Client: The target is TusC, a sulfurtransferase complex subunit from an unclassified Gilvimarinus.

Target sequence: MSRILCVSRHAPYQTSHANDALDAVLAAGAFDQDIGLLLIDEGVWQLVTQQDAPYVGKKDLSKKLCALALYGIENIFVHEPSLQGRLLTRDSLCLDNVQLLTNKETRQLFDQYEQILSF

Starting 70-residue minibinder: GSMTFLDYLIEKGYLERDGKKYILVNPDFLSSLSPEEVLKFFIGLFKYLNNPSGRIKDLEDHLEFVKKVQ

In silico complex, binder last:
């Protein structure tokens, strides 16, 4: 079975891209597909706790994020320079089981997966 | 013809290909699908990505969901 990397680069508020990426990862979990999720660029906002932003559809996205652990999805990667450029740190993230990657490690990640599905 | 599932999606403008990378373009068609249909769409996509020589015949059930948004 090929290893598939889902790359999610959009914020949770403006388009359906963030939800579509999470739907793909959840489908992979249900299908027992070997999948990784990379949050990069504006996609890092998906993991930021925002208690006072109900108008951005955050509830549905948060429910899907919580479900990742239930499906045993362990390969969740976050591009650390994308966090740093937004003045975010690991403490800003609402999900504990993520791997923060440098630029070098991110490049290596793209080499480790046979297929890339970008959202 | 011998059109693959991915070739059909690319022809319809739902996917683009750049080497081994596939880009989901214009996801509005997914917005019109039920949760079960979205699940079947992605499962079909994963089956093809695991077997890129797979024929459309083998993936017909998933193609029906794409046709619904036409």
């Amino acid at each position: 079975m090929s290893r598939i990397l889902c790359v999610s680069r959009h914020a949770p508020y403006q388009t359906s891209h963030a939800n579509d990426a999470l739907d793909a990862v959840l489908a992979a979990g249900a299908f027992d597909q070997d999948i990784g999720l990379l949050l990069i660029d504006e996609g890092v906002w998906q993991l930021v706790t925002q208690q006072d932003a109900p108008y951005v559809g955050k509830k549905d996205l948060s429910k899907k994020l919580c479900a990742l652990a239930l499906y045993g999805i362990e390969n969740i990667f976050v591009h650390e320079p994308s966090l740093q450029g937004r003045l975010l740190t690991r403490d800003s993230l609402c999900l504990d089981n993520v791997q923060l990657l440098t630029n070098k490690e991110t490049r290596q990640l793209f080499d480790q997966y046979e297929q890339i599905l970008s959202f | 013809g011998s059109m693959t599932f991915l070739d059909y999606l690319i022809e319809k403008g739902y996917l683009e290909r750049d080497g081994k990378k596939y880009i989901l373009v214009n996801p509005d068609f997914l917005s019109s699908l039920s949760p079960e249909e979205v699940l079947k769409f992605f499962i079909g996509l994963f089956k093809y990505l695991n077997n890129p020589s797979g024929r459309i015949k083998d993936l017909e059930d998933h193609l029906e969901f794409v046709k619904k948004v036409q």

Where is the site?

Consultant: It spans the target's helical face from Ser16 to Phe31, its N-terminus, and its C-terminal stretch from Phe110 to Phe119, which includes a strand. The binder meets it with a loop, a strand and two helices. All structures and binding effects here are computed, not measured in a laboratory.

Client: Is binding better after Leu45Phe with Phe46Leu?

Consultant: No, it's predicted to be far worse. In the binder's third helix, Leu45 rests on target Leu117, while Phe46 fills a hydrophobic patch around target Ile4, Ala27 and Phe31. The mutant has no reliable docked arrangement, and neither swap can be singled out.

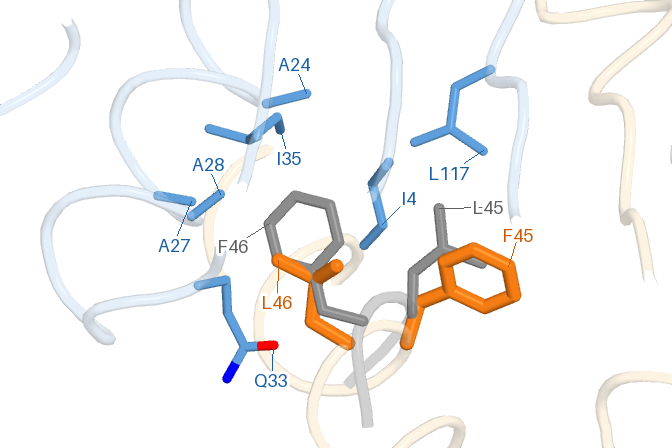
Leu45Phe and Phe46Leu near target Ile4, Ala27 and Leu117, with old side chains gray, new ones orange and target residues blue. In every panel, a dashed line is a polar contact in that particular model; some don't hold up in repeat predictions, and the text doesn't count them.

Client: What happens to binding with Leu45Arg alone?

Consultant: It likely falls sharply, again with no dependable pose. The spot against target Leu117 probably suits a compact hydrophobic side chain, whereas arginine brings length and a charge that is costly to bury.

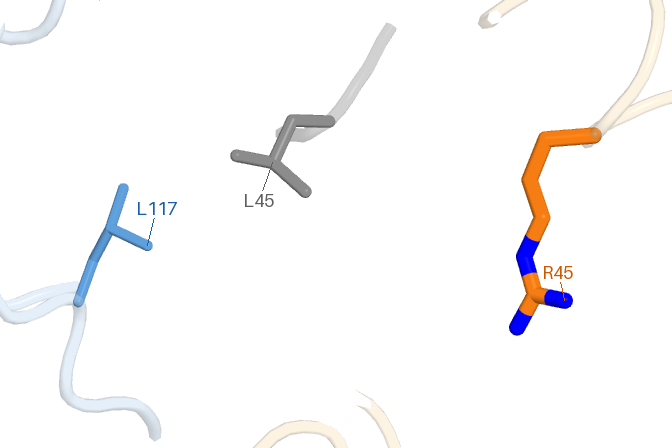
Leu45Arg, overlaid on the earlier pose, beside target Leu117.

Client: Does Lys21Phe make the binder bind better?

Consultant: No, predicted binding stays about the same. This binder loop residue keeps touching target Ile116 and trades Ser118 for Phe110, apparently an even exchange. The starting design remains the current lead.

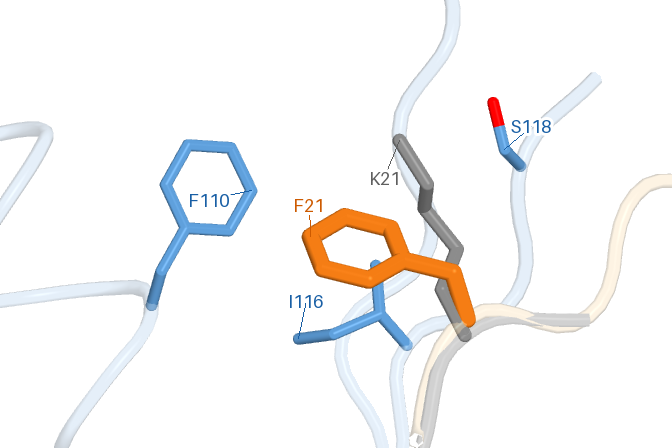
Lys21Phe with target Phe110, Ile116 and Ser118.

Client: Say whether Ile43Tyr with Asn50Lys raises binding.

Consultant: It doesn't; predicted binding drops. In the third helix, Tyr43 still meets target Phe31. Lys50 keeps asparagine's hydrogen bond to target Gln33 but loses Met1 and the Ser2 backbone. Binder Phe46 and Lys47 also shed contacts, suggesting a less snugly seated helix.

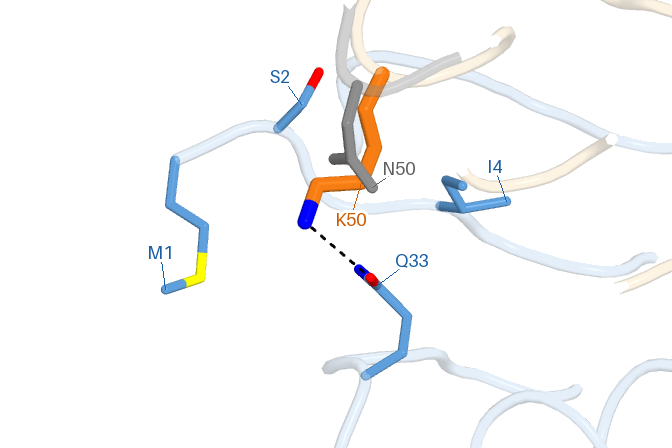
Asn50Lys with target Met1, Ser2 and Gln33.

Client: Does Leu24Glu cost us anything?

Consultant: No, modelled binding holds. Leu24, on the binder's strand, pairs with the target's Ser118 backbone and touches Phe119; glutamate only grazes Ser118. Binder Tyr22 loses its strand pairing too, but Lys21 gains hydrogen bonds to the target's Phe110 and Tyr113 backbone, which may compensate. We don't keep it.

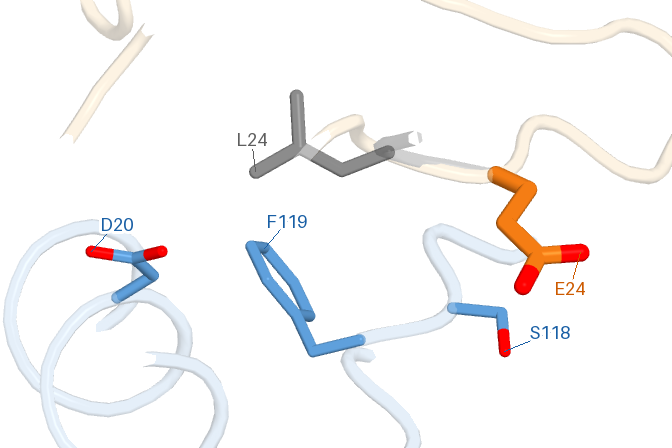
Leu24Glu with target Asp20, Ser118 and Phe119.

Client: What's the likely effect of Pro27Asn with Leu49Gln?

Consultant: Likely a large loss, with no trustworthy pose. Pro27, in the binder's second helix, touches target His17; Leu49, in the third, lies against target Ile4 and Gln115. Putting a polar amide beside Ile4 could be costly, but the swaps aren't separated.

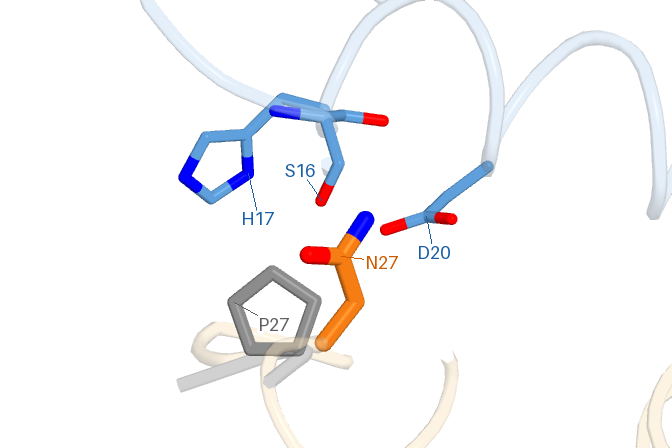
Pro27Asn, overlaid on the earlier pose, near target Ser16, His17 and Asp20.

Client: Is binding better after Lys20Gln with Leu30Ile?

Consultant: Not better; it's predicted to be about unchanged. In the binder's loop, Gln20 gives up lysine's hydrogen bonds to the target's Phe110 and Tyr113 backbone. Ile30 touches target Asp20 as leucine does, and binder Ser31 gains a hydrogen bond to target Ser16, perhaps offsetting the loss. The current lead stays.

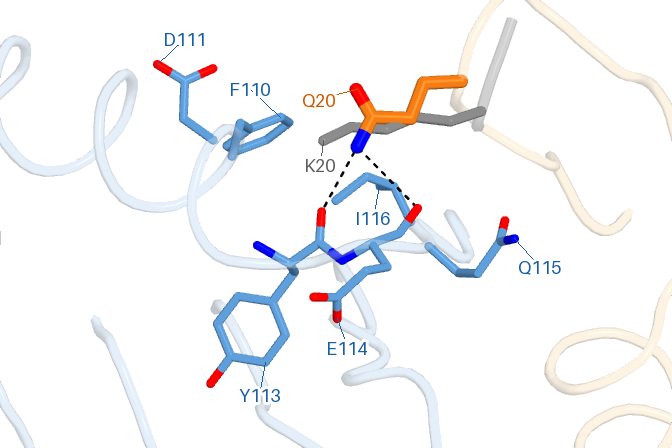
Lys20Gln with target Phe110, Tyr113 and Ile116.

Client: What happens to binding in the Tyr22Ser mutant?

Consultant: It likely goes up, making this the current lead. Tyr22 pairs with the backbone of target Ile116 and Ser118, while serine simply touches Ile116. The binder's strand appears to slip by one residue: Lys21, Ile23 and Val25 now do the pairing, and Lys21 also hydrogen-bonds to the target's Phe110 and Tyr113 backbone. Removing the ring may let the strand settle better. Leu24Glu gains those same Phe110 and Tyr113 bonds without benefit, so they can't be the whole explanation.

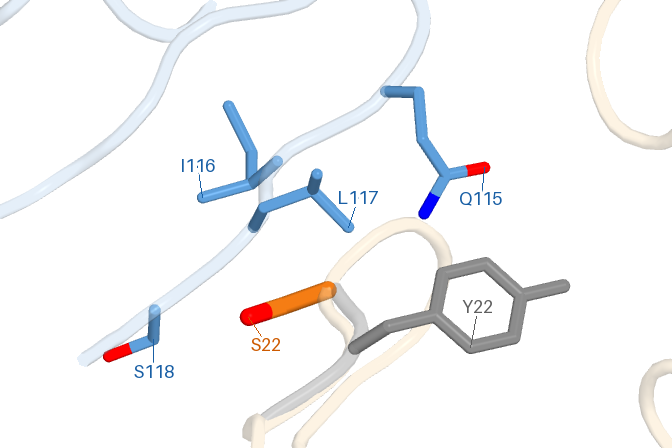
Tyr22Ser beside the target strand from Gln115 to Ser118.

Client: Does Phe42Tyr with Asn50Lys improve on that?

Consultant: No, it's predicted to bind worse. Tyr42, in the third helix, keeps the ring contacts with target Asp23, Ala24 and Phe119 and adds a hydrogen bond to the Asp20 backbone. Lys50, however, holds nothing steadily, abandoning target Met1, Ser2 and Gln33. That makes lysine the likelier cause.

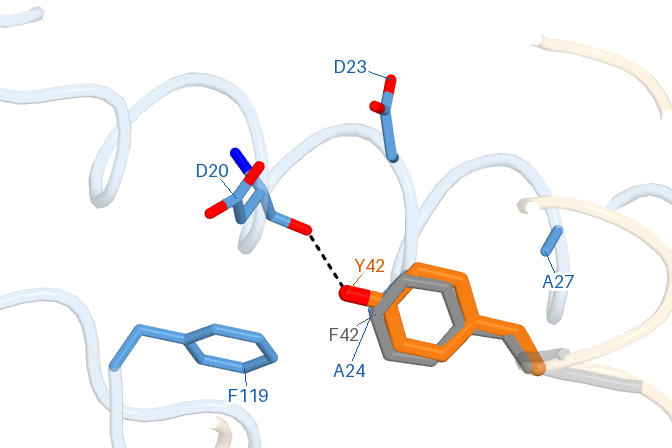
Phe42Tyr with target Asp20, Asp23, Ala24 and Phe119.

Client: Say whether Ile23Val with Pro27Asn raises binding.

Consultant: It doesn't; modelled binding is flat, so neither is kept. The shorter Val23 preserves strand pairing but loses target Leu117. Asn27 still touches target His17 and adds a hydrogen bond to Ser16. Its being tolerated here points toward Leu49Gln in the earlier pair, though the background differs.

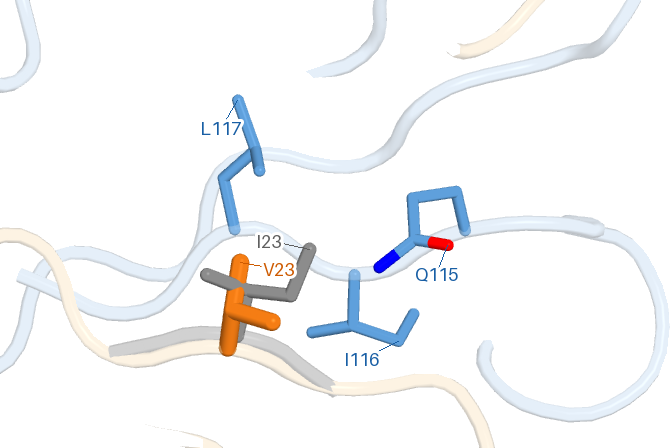
Ile23Val with target Gln115, Ile116 and Leu117.

Client: Does Lys21Leu with Val25Ile cost us anything?

Consultant: Yes, much predicted binding is lost. Ile25 retains valine's contacts with target Ser118 and Phe119. Leu21 still pairs with target Ile116, but has no amino group for the backbone carbonyls of Phe110 and Tyr113. Lys21Phe is neutral before the strand shifts, so lysine seems important only in its new role.

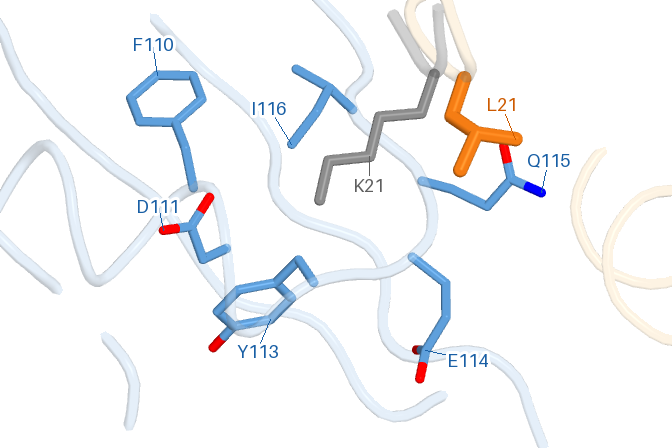
Lys21Leu with target Phe110, Tyr113, Glu114 and Ile116.

Client: What's the likely effect of Pro27His with Phe46Leu?

Consultant: Likely a gain, and both enter the current lead. Proline only touches target His17, whereas histidine hydrogen-bonds to His17 and Asp20 and reaches Phe119; its polar ring seems well matched to that mixed surface. The smaller Leu46 keeps target Ile4, Ala27, Ala28 and Ile35 but loses Phe31. Leucine is evidently acceptable here, which casts suspicion on Leu45Phe in the first mutant.

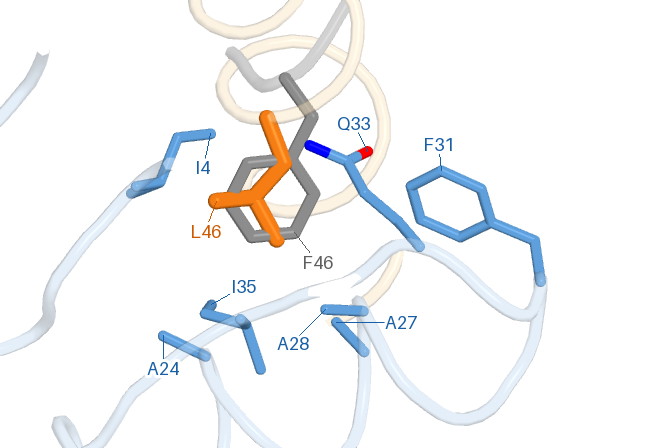
Phe46Leu with target Ile4, Ala27, Ala28, Phe31 and Ile35.

Client: Is binding better after Phe42Tyr with Asn50Tyr?

Consultant: Better, yes, by prediction, and this becomes the current lead. Tyr42 again bonds to the target's Asp20 backbone. Tyr50 keeps target Met1, Gln33 and the backbone pairing with Ser2, extends to Ile4 and Phe31, and hydrogen-bonds to the Asp34 backbone. A ring tipped with a hydroxyl plausibly serves both the greasy patch and its polar rim, though neither swap is tested alone.

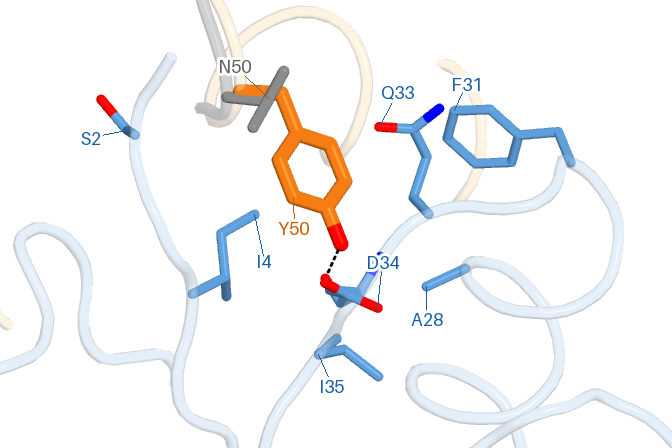
Asn50Tyr with target Ser2, Ile4, Phe31, Gln33 and Asp34.

Client: What happens to binding with Ile23Tyr and His27Val?

Consultant: It likely goes down. Tyr23 keeps the strand pairing and the contact with target Leu117. Val27 still touches target His17 and Asp20, but its side chain cannot hydrogen-bond to them and misses Phe119, the more apparent explanation.

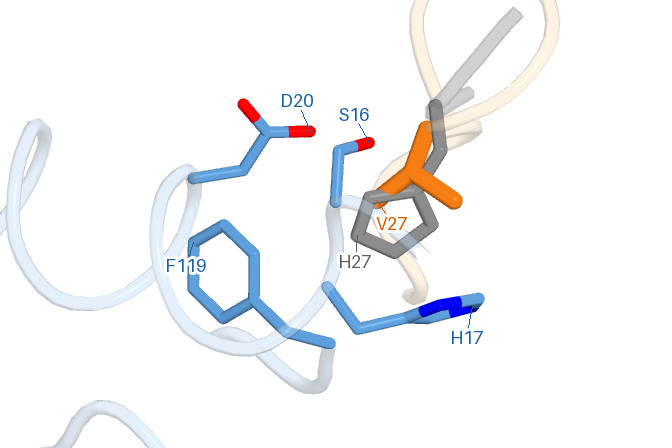
His27Val with target His17, Asp20 and Phe119.

Client: Does Lys21Leu with Ile23Thr make it bind better?

Consultant: No, it's predicted to bind far worse. Thr23 preserves isoleucine's contacts along the target strand, while Leu21 again forfeits the bonds to target Phe110 and Tyr113. Two large losses sharing Lys21Leu implicate that swap.

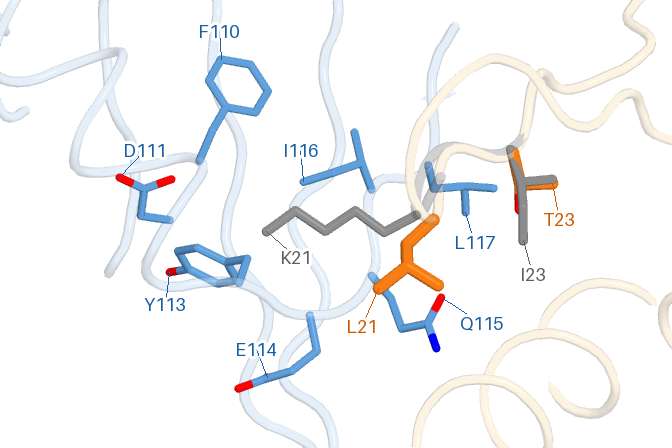
Lys21Leu and Ile23Thr with target Phe110, Tyr113, Ile116 and Leu117.

Client: Say whether His27Pro with Tyr50Lys raises binding.

Consultant: It doesn't; it lowers predicted binding greatly. Pro27 retains only a touch on target His17. Lys50 forms a salt bridge with target Asp32 but loses Phe31, Gln33 and Asp34. The new charge pair doesn't rescue this mutant.

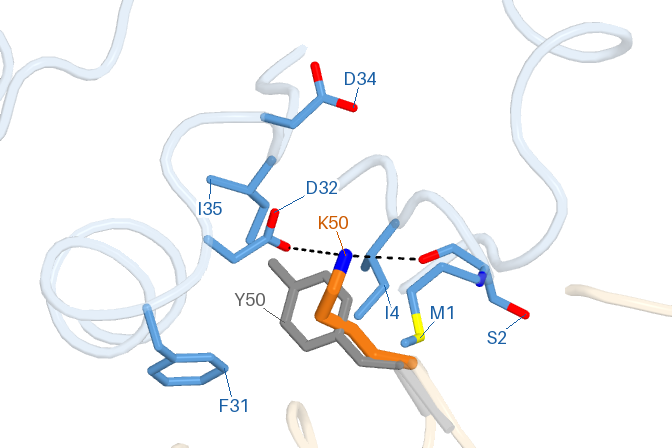
Tyr50Lys with target Ile4, Phe31, Asp32 and Asp34.

Client: Does His27Pro alone cost us anything?

Consultant: Yes, a great deal of modelled binding. The hydrogen bonds to target His17 and Asp20 vanish, along with the Phe119 contact, and binder Leu30 and Tyr42 lose interactions with that aspartate. This isolates histidine's value in the current lead, and means the previous loss needn't come from Tyr50Lys.

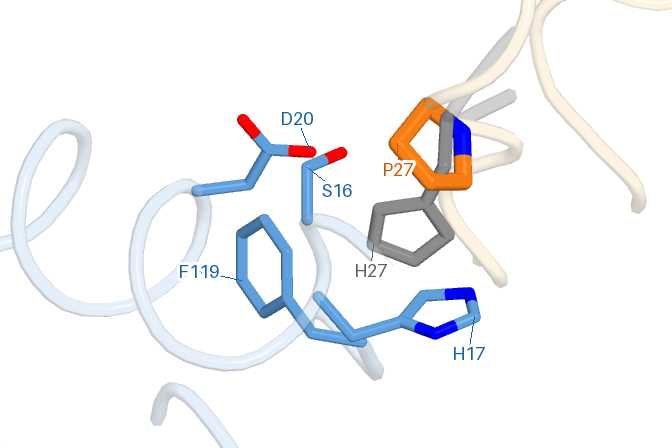
His27Pro with target His17, Asp20 and Phe119.

Client: What's the likely effect of Tyr42Glu with Lys47Arg?

Consultant: Likely a loss. Glu42 replaces a ring with a negative charge near target Asp20 and Asp23, which probably repel it. Arg47 doesn't maintain lysine's contact with target Phe31, and binder His27 loses its hydrogen bonds. Neither swap is kept.

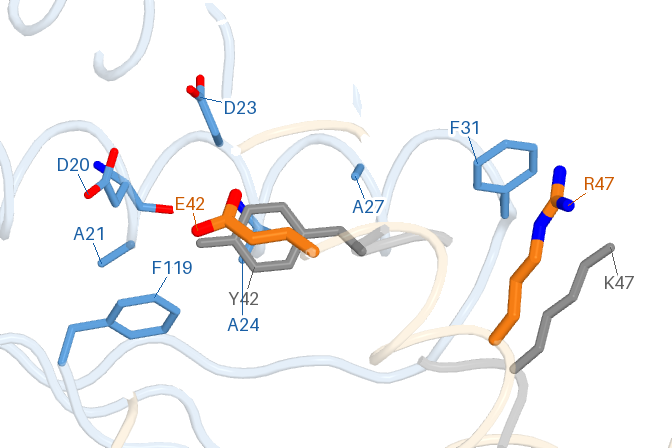
Tyr42Glu and Lys47Arg with target Asp20, Asp23, Ala24 and Phe31.

Client: Which design is best overall?

Consultant: The one carrying Tyr22Ser, Pro27His, Phe42Tyr, Phe46Leu and Asn50Tyr. It is predicted to bind far better than the start, with a confidently modelled interface.

Final sequence: GSMTFLDYLIEKGYLERDGKKSILVNHDFLSSLSPEEVLKFYIGLLKYLYNPSGRIKDLEDHLEFVKKVQ

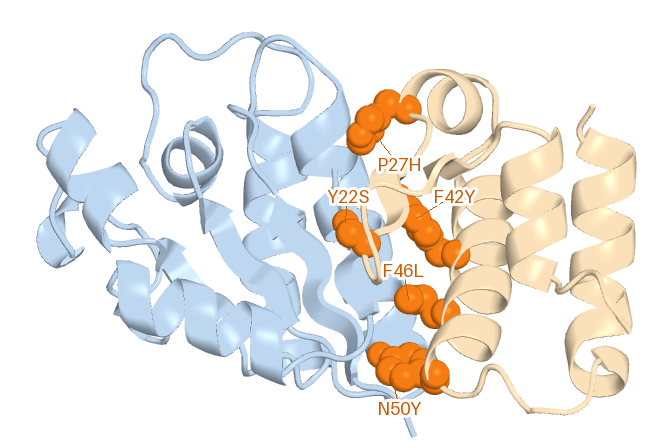
The final complex, with the target pale blue, the binder pale orange and side chains that differ from the start as orange spheres.

Client: So what does this target want from a binder?

Consultant: The predictions favor a strand paired with target Ile116 and Ser118 through binder positions 21, 23 and 25, with a small serine at 22 and Lys21 reaching the target's Phe110 and Tyr113 backbone. They favor histidine at binder position 27, bonding to target His17 and Asp20.

Along the binder's third helix, they favor an uncharged ring at 42, leucines at 45, 46 and 49 against the hydrophobic surface around target Leu117, Ala27 and Ile4, and tyrosine at 50 spanning target Phe31 and the Asp34 backbone.

They argue against arginine at binder position 45 and against losing His27. With less certainty, because these swaps come in pairs, they also disfavor leucine at 21, phenylalanine at 45, glutamine at 49, lysine at 50, and an acid at 42 beside the target's aspartates.